# Changing a minibinder against a dCTP deaminase domain protein

The binder covers a surface of strands and neighbouring loops, where aromatic and other nonpolar side chains lie among charged ones. That surface belongs to a dCTP deaminase domain-containing protein from Ileibacterium valens. The structures and binding effects described here may be plausible, but all are computed and none is measured.

Target sequence: MLVDKQIKELHQSIFLEGYKQQNVKSVSYDVAIRSIYTASDEKEKTELNPGEFVMIATDVKVRVPDNMVISIGQRNSRIRMGLLVDGPKYFPGHETVVFIRAVNLSQDMITLKKGDGIAQLFFDLLPEVPDVTYNN

Starting binder, 79 residues: MEEGFKLIERFEWEVDGADYDINVFRSEDGKSYLVDVNVANATKSVEEIKEEIKVFAAAFVQEESGSKSSDYSIRVRIN

Folding the sequences together gives this model.
């Protein structure tokens, strides 16, 4: 797992768009909402009712290094309000905007908007470069 | 794989204990997308999974193409 210094040193090899040094934490990188998607609608703000979900395009685009996996982590503030956040693992060679899912598991409406901190990224170094990469 | 479609992206996603292998195909003219998902250890009905994948597919395709939803079609298939 990369620490803050390593994320800062390697940021140009990981982030294609949206890197902000102030978002680097001790062992993670905080990401924010850029766009919110329902079935066929894109929004910058939504009021998410109990049981509803949205997909979120975050404010970063990455290219995963050949010796690394990027994973999605939840934030304590979102867990406490009853918002579940998850997403896929991003494998070596994957070039993509980081997507996450948000599900309101509370009994209250939750407001989400562009610019809100929503999740964090963890960066794990692999012992070796795998034989099969994401791009095949 | 459908004739005239090309694999453009793949995601591996564990959702609520189920494993989704999401494969995104695009037609040669760029106006049709097929999102084909293999599910292992399903924890929801096919209909529920399909609704979730439709939202993901909309997000991915709009970010990939930069186009409005009226400029393309998306079909979701759950296996």
């Amino acid at each position: 797992m990369l620490v803050d210094k390593q994320i800062k040193e390697l940021h140009q090899s990981i982030f294609l768009e949206g890197y902000k040094q102030q978002n680097v934490k001790s062992v993670s990188y905080d990401v924010a909402i850029r766009s919110i998607y329902t079935a066929s609608d894109e929004k910058e703000k939504t009021e998410l009712n109990p049981g509803e979900f949205v997909m979120i395009a975050t404010d970063v685009k990455v290219r995963v290094p050949d010796n690394m996996v990027i994973s999605i982590g939840q934030r304590n503030s979102r867990i406490r309000m009853g918002l579940l956040v998850d997403g896929p693992k991003y494998f070596p060679g994957h070039e993509t905007v980081v997507f996450i899912r948000a599900v309101n598991l509370s009994q209250d409406m939750i407001t989400l908007k562009k610019g809100d901190g929503i999740a964090q990224l963890f960066f794990d170094l692999l012992p070796e470069v795998p034989d099969v990469t994401y791009n095949n | 794989m459908e004739e005239g479609f090309k694999l453009i992206e793949r995601f591996e996603w564990e959702v609520d204990g189920a494993d989704y292998d999401i494969n995104v195909f695009r037609s040669e003219d760029g106006k049709s997308y097929l999102v084909d998902v293999n599910v292992a250890n399903a924890t929801k009905s096919v209909e529920e999974i399909k609704e979730e994948i439709k939202v993901f597919a909309a997000a991915f395709v709009q970010e990939e193409s930069g186009s409005k939803s009226s400029d393309y079609s998306i079909r979701v298939r759950i296996n």

The binder meets the target mainly through its first strand and first helix. Each candidate is made from, and compared with, the best design so far, called the template.

## V15D/E63Y

Q: Binder V15, on the strand, grazes the target's D86 and R101. Binder E63, on the helix, forms a salt bridge with target R34, hydrogen-bonds to Y37 and touches A57 and F99, near the like-charged E42. What does V15D/E63Y do?

A: Predicted binding is weaker, and the complex cannot be modelled reliably. Losing the salt bridge or placing an acid near target D86 could be responsible.

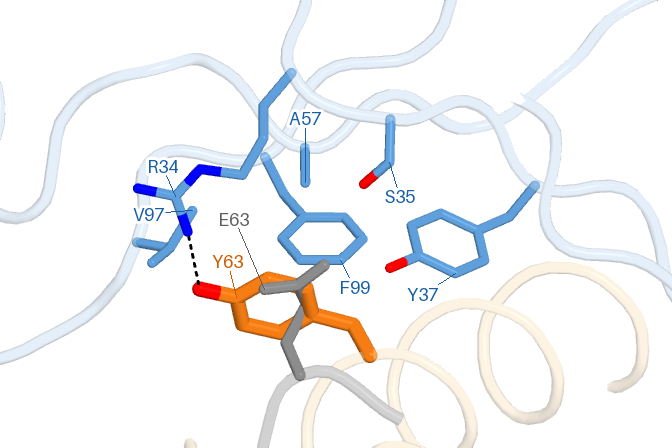
E63Y near target R34, Y37 and F99, with the old side chain gray, the new one orange and target residues blue. Dashes in these pictures mark polar contacts in a single prediction; the text goes by what most predictions agree on, which may be fewer bonds.

## Q62R

Q: Q62 on the binder's helix rests against the target's Y37. How does Q62R compare?

A: It is predicted to be tolerated, and the template stays. Arginine keeps that contact and adds a salt bridge to target E42, perhaps too exposed to water to matter.

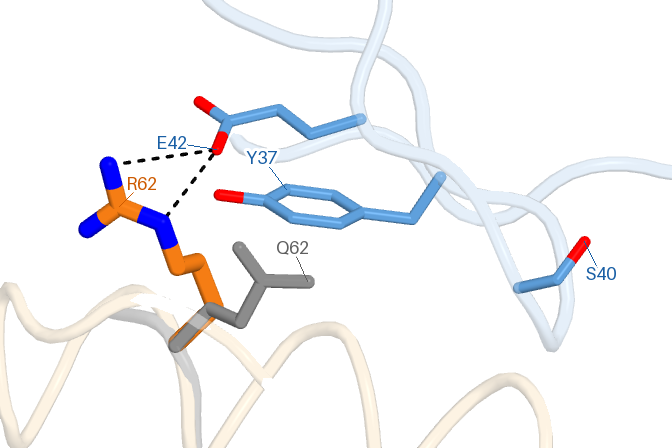
Q62R with target Y37, S40 and E42.

## W13H

Q: The strand's W13 lies against target M55, D86, G87, P88 and R101. What follows from W13H?

A: Predicted affinity falls sharply, and the binder's placement becomes uncertain. The smaller, more polar histidine probably cannot cover this broad patch.

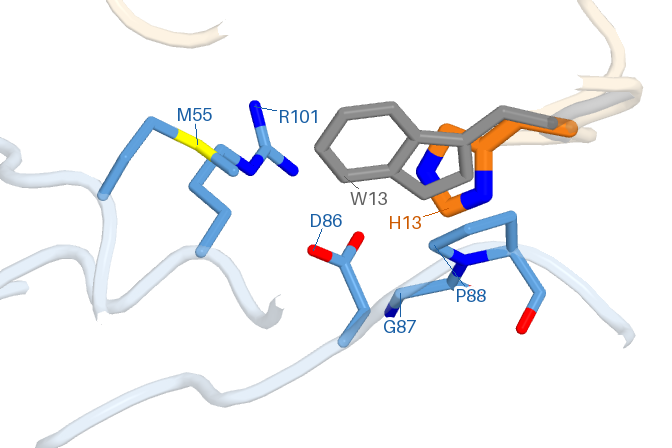
W13H, laid onto the template's pose, with target M55, D86, P88 and R101.

## A59I

Q: Binder A59 faces the target's Y37 and F99 from the helix. What is the effect of A59I?

A: The candidate scores far below the template, with no dependable binding arrangement. A branched side chain likely crowds the aromatic rings.

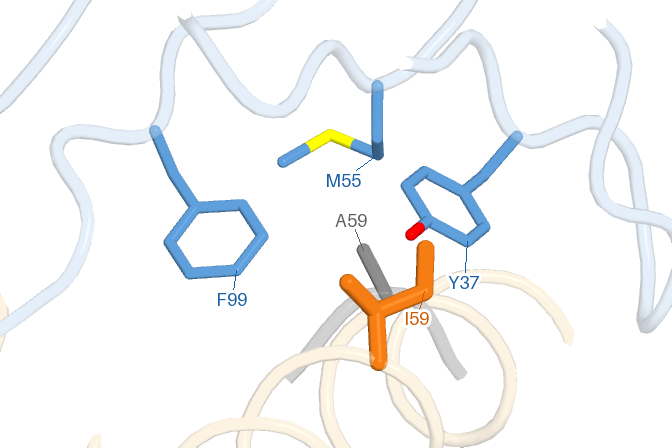
A59I beside target Y37, M55 and F99.

## E12D

Q: E12, on the binder's strand, leans on target F91. What happens with E12D?

A: Predicted binding is about the same, so the change is not kept. Aspartate only brushes target P88, K89 and F91, suggesting that glutamate's reach contributes little.

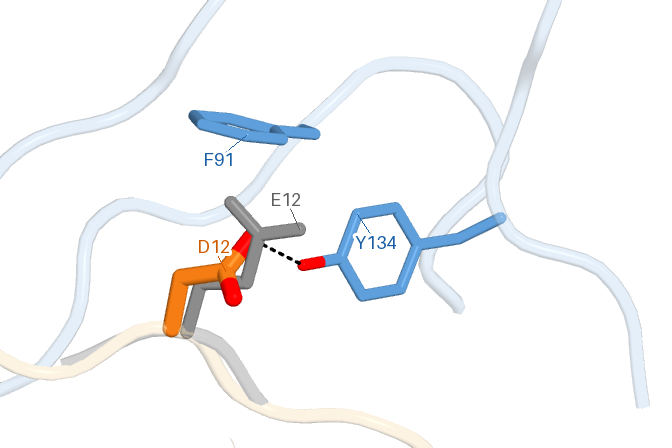
E12D near target F91 and Y134.

## D16Q/E63A

Q: Binder D16, in a loop, lightly touches target R101, while binder E63 engages the target's R34, Y37, A57 and F99. How does D16Q/E63A fare?

A: It is predicted to weaken binding, and no clear pose emerges. Both changes remove an acid near a target arginine, so either could contribute.

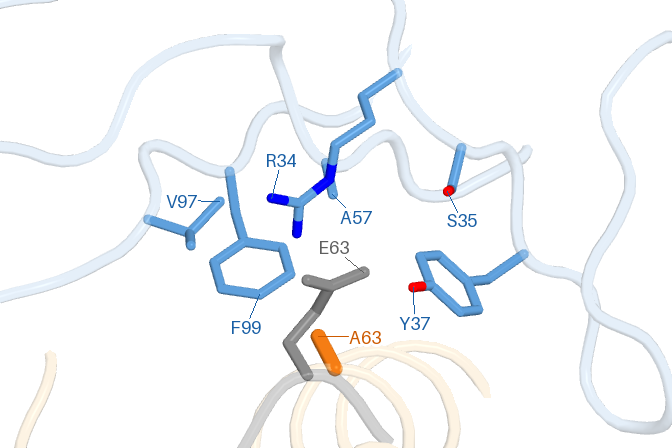
E63A with target R34, Y37 and F99.

## A59N

Q: What does A59N do to the helix position that faces target Y37 and F99?

A: The change is predicted to be very damaging, leaving the docking unresolved. Asparagine and isoleucine differ in polarity but are both larger than alanine, which points to limited room.

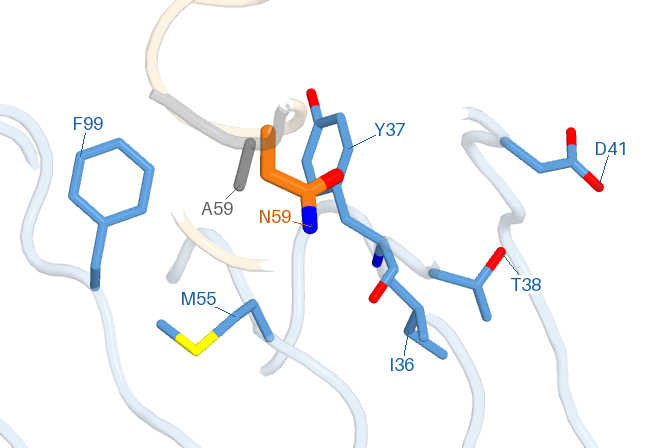
A59N, laid onto the template's pose, near target Y37, M55 and F99.

## E12H/V55W

Q: Binder E12 touches target F91, and the helix's V55 nestles among target T38, F53 and M55. What comes of E12H/V55W?

A: Predicted affinity drops steeply, and the model offers no trustworthy contacts. Tryptophan's bulk is a suspect, though this pair cannot separate it from the histidine.

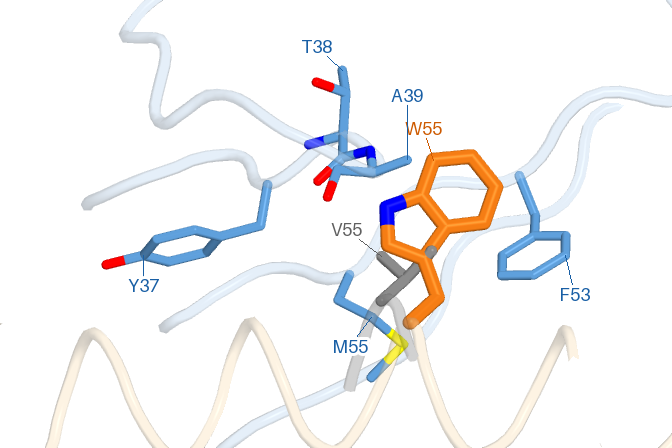
V55W among target T38, F53 and M55.

## V55W

Q: What does V55W do alone, at the binder position touching target T38, F53 and M55?

A: It scores far below the template, again without a reliable pose. Tryptophan is thus sufficient for a large predicted loss, probably because it overfills the space valine occupies.

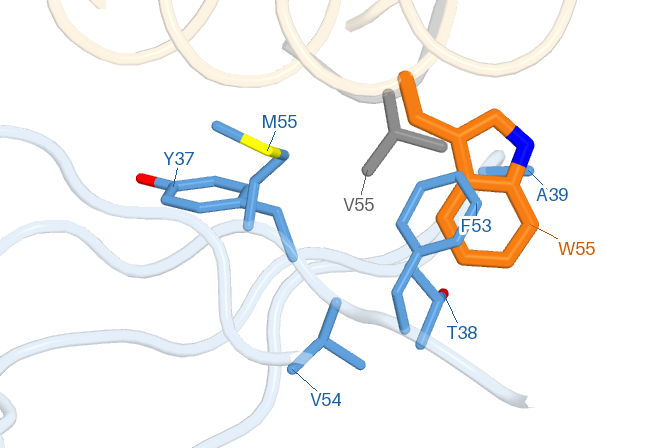
V55W with target Y37, T38, F53 and M55.

## E63Y

Q: Binder E63 pairs with target R34 and hydrogen-bonds to target Y37. How does E63Y compare on its own?

A: Predicted binding is weaker, and the interface is uncertain. Neither tyrosine nor the earlier alanine can form a salt bridge, which suggests the acid is useful despite nearby target E42.

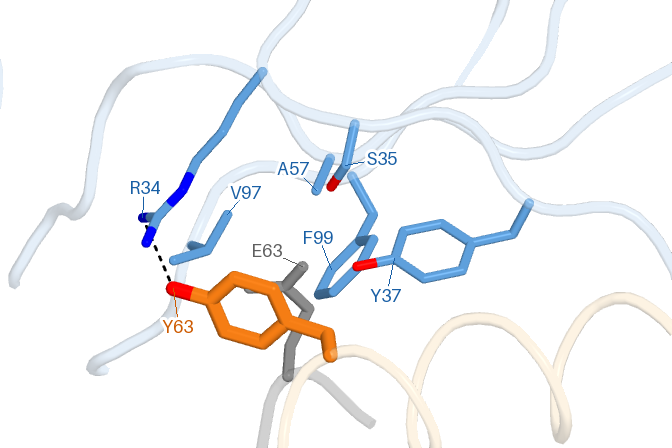
E63Y beside target R34, Y37, A57 and F99.

## E52S

Q: The helix's E52 lies along target F53 and forms a salt bridge with target R101. What does E52S bring?

A: Predicted affinity falls, and the binder has no well-defined position. Serine, short and neutral, probably sustains neither interaction.

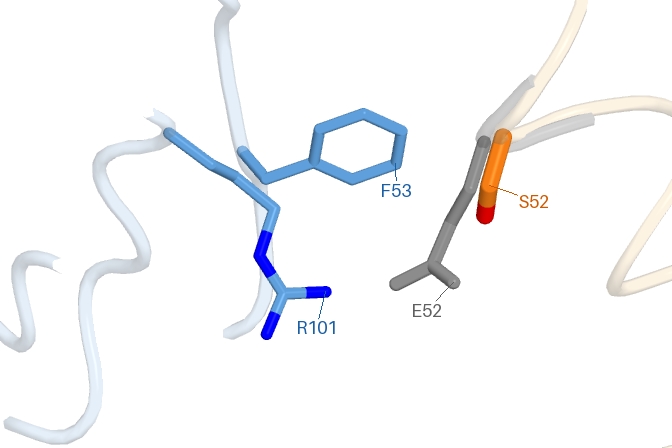
E52S near target F53 and R101.

## E9D

Q: On the binder's strand, E9 rests against target H94 and hydrogen-bonds to it. What is the result of E9D?

A: Predicted binding is much stronger, and this candidate becomes the template. Aspartate keeps the hydrogen bond without the packing. Binder E12 gains a backbone hydrogen bond with target K89, and binder W13 bonds to target D86 and reaches I100, while binder E63 stops pressing on target Y37. The shorter acid may let the strand seat more closely.

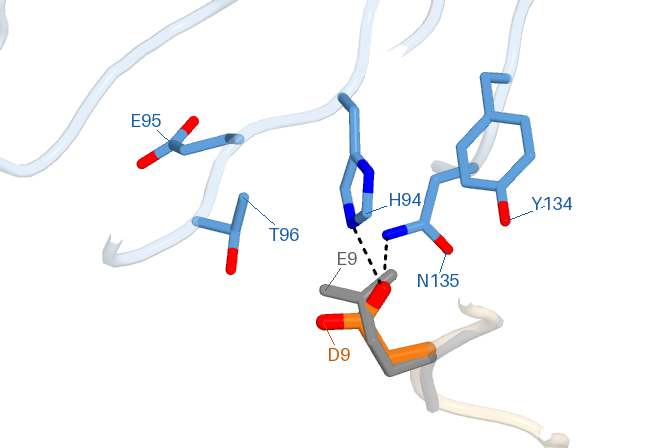
E9D with target H94, E95, T96 and Y134.

## A58K

Q: A58 on the binder's helix makes only glancing contact with target Y37. How does A58K fare?

A: It is predicted to be advantageous and is carried forward. Lysine stretches along the target loop of A39, S40 and D41, whose acidic character may suit a positive side chain. Other contacts shift: binder W13 gains target F99, for example, while binder F11 loses target P88 and binder E12 loses its bond to target K89.

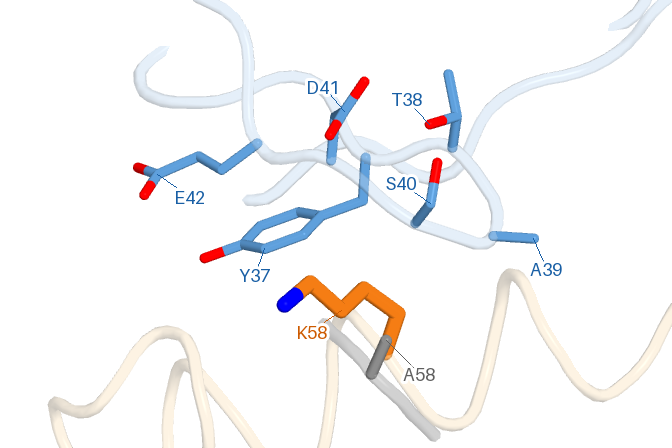
A58K alongside target Y37, A39, S40 and D41.

## E52I/F56H

Q: Binder E52 contacts target F53 and R101, and its helix neighbour F56 sits against target F53, M55 and R101. What does E52I/F56H do?

A: The candidate scores far below the template and yields no credible pose. It removes a salt bridge and makes a nonpolar contact more polar, and both may be costly.

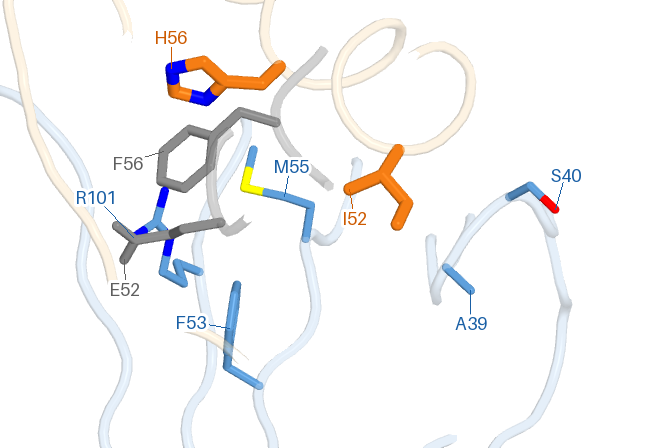
E52I and F56H near target F53, M55 and R101.

## V15I/Y72I

Q: The strand's V15 skims target R101, and Y72, in a binder loop, skims target A39. What follows from V15I/Y72I?

A: Predicted affinity rises, and both changes join the template. Binder I15 lies against target R101, whereas I72 makes no lasting target contact. Binder D9 gains a hydrogen bond to target N136 and binder F11 regains target P88, while a few other contacts lapse. Better coverage of the arginine's nonpolar stem may help, but neither change is tested alone.

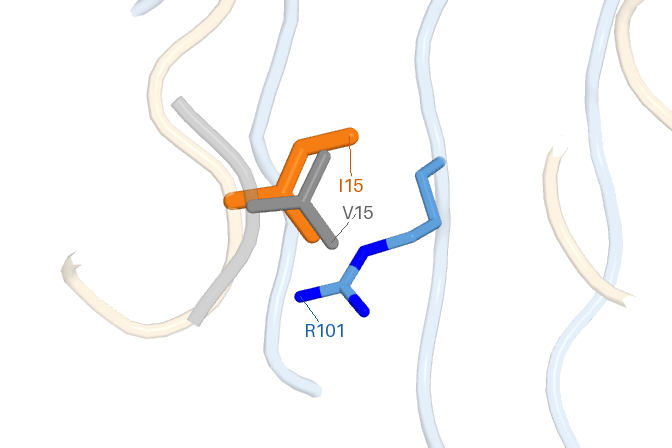
V15I beside target R101.

## F56M

Q: In this template, binder F56 contacts target M55 and F99. What is the effect of F56M?

A: It is predicted to weaken binding, so phenylalanine stays. Methionine keeps target M55 but loses F99, and among other shifts binder D9 trades target N136 for Y134. A flexible chain seems to fill this site less well than a ring.

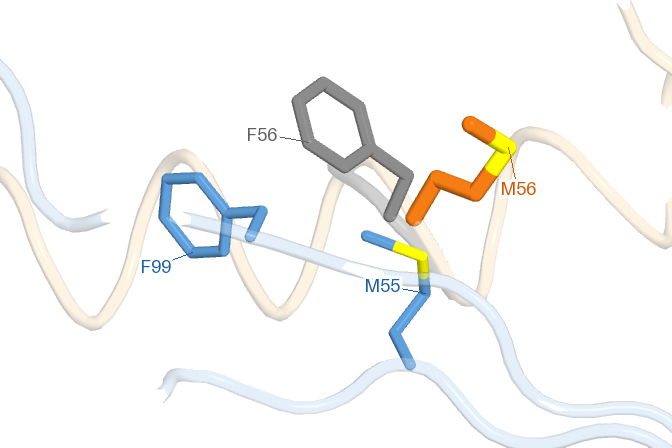
F56M with target M55 and F99.

## F56S/K58E

Q: Binder F56 touches target M55 and F99. Binder K58 is now modelled against target Y37, hydrogen-bonding to the backbone of T38 and A39. How does F56S/K58E compare?

A: Predicted binding is far weaker, with no reliable structure for the complex. Serine likely leaves a nonpolar gap, and glutamate cannot donate lysine's hydrogen bonds; their separate effects are unknown.

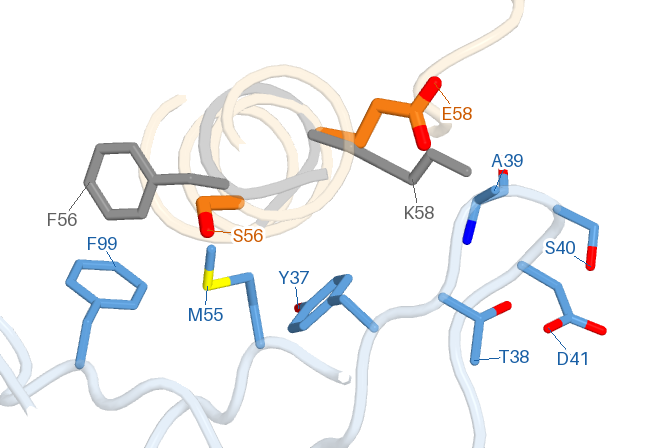
F56S and K58E, laid onto the template's pose, near target Y37, T38, A39, M55 and F99.

## F11M

Q: F11 on the binder's strand is surrounded by target P88, Y90, H94 and F99. What happens with F11M?

A: Predicted affinity falls a long way. Methionine retains target P88 and H94 but loses Y90 and F99, and the bonds from binder D9 and E12 to target N136 and K89 disappear. The ring probably anchors the strand in this aromatic pocket.

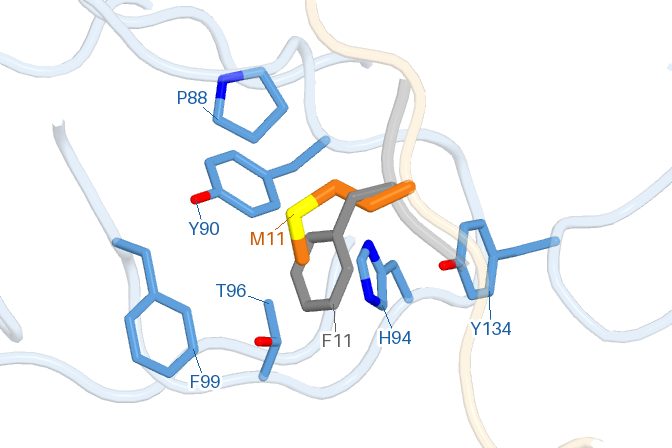
F11M among target P88, Y90, H94 and F99.

## Q62R

Q: Binder Q62 now rests on target Y37 and hydrogen-bonds to target E42. What does Q62R do in this setting?

A: It scores level with the template, which is retained. Arginine touches both residues and forms a salt bridge with E42, perhaps merely exchanging one polar interaction for a comparable one.

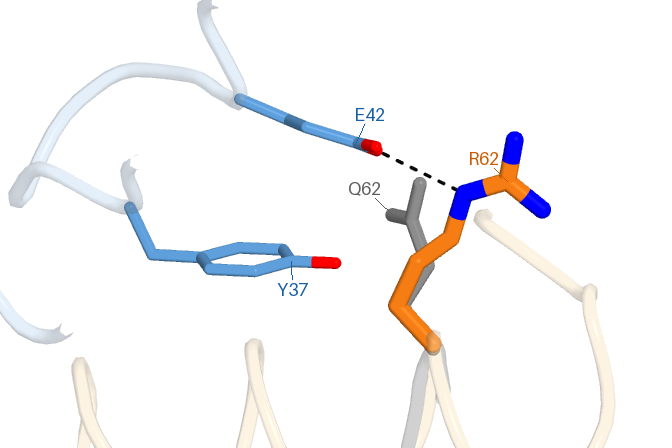
Q62R beside target Y37 and E42.

## What this target wants

The best design carries E9D/V15I/A58K/Y72I. Its predicted binding is much stronger than the starting binder's, and its interface is modelled with confidence.

Final sequence: MEEGFKLIDRFEWEIDGADYDINVFRSEDGKSYLVDVNVANATKSVEEIKEEIKVFAKAFVQEESGSKSSDISIRVRIN

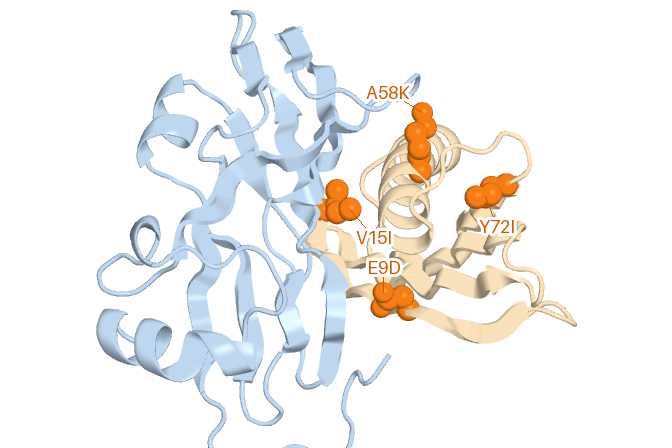
The final complex, with the target pale blue, the binder pale orange and side chains that differ from the start as orange spheres.

The predictions favor large aromatic side chains at the binder's core contacts: F11 in the pocket of target P88, Y90, H94 and F99, W13 across target M55 and D86 to P88, and F56 against target M55 and F99. Along the helix they favor compact side chains, V55 and A59, where the target appears to leave little room.

Around that core, they favor a short acid at binder position 9 for target H94, glutamates at 52 and 63 for target R101 and R34, and lysine at 58 for the loop following target Y37. Isoleucines at 15 and 72 are supported only as a pair, while E12D and Q62R make little predicted difference.

The changes to avoid, on these predictions, are replacing the core rings with smaller or flexible side chains, adding bulk at binder positions 55 or 59, and removing the acids that pair with the target's arginines.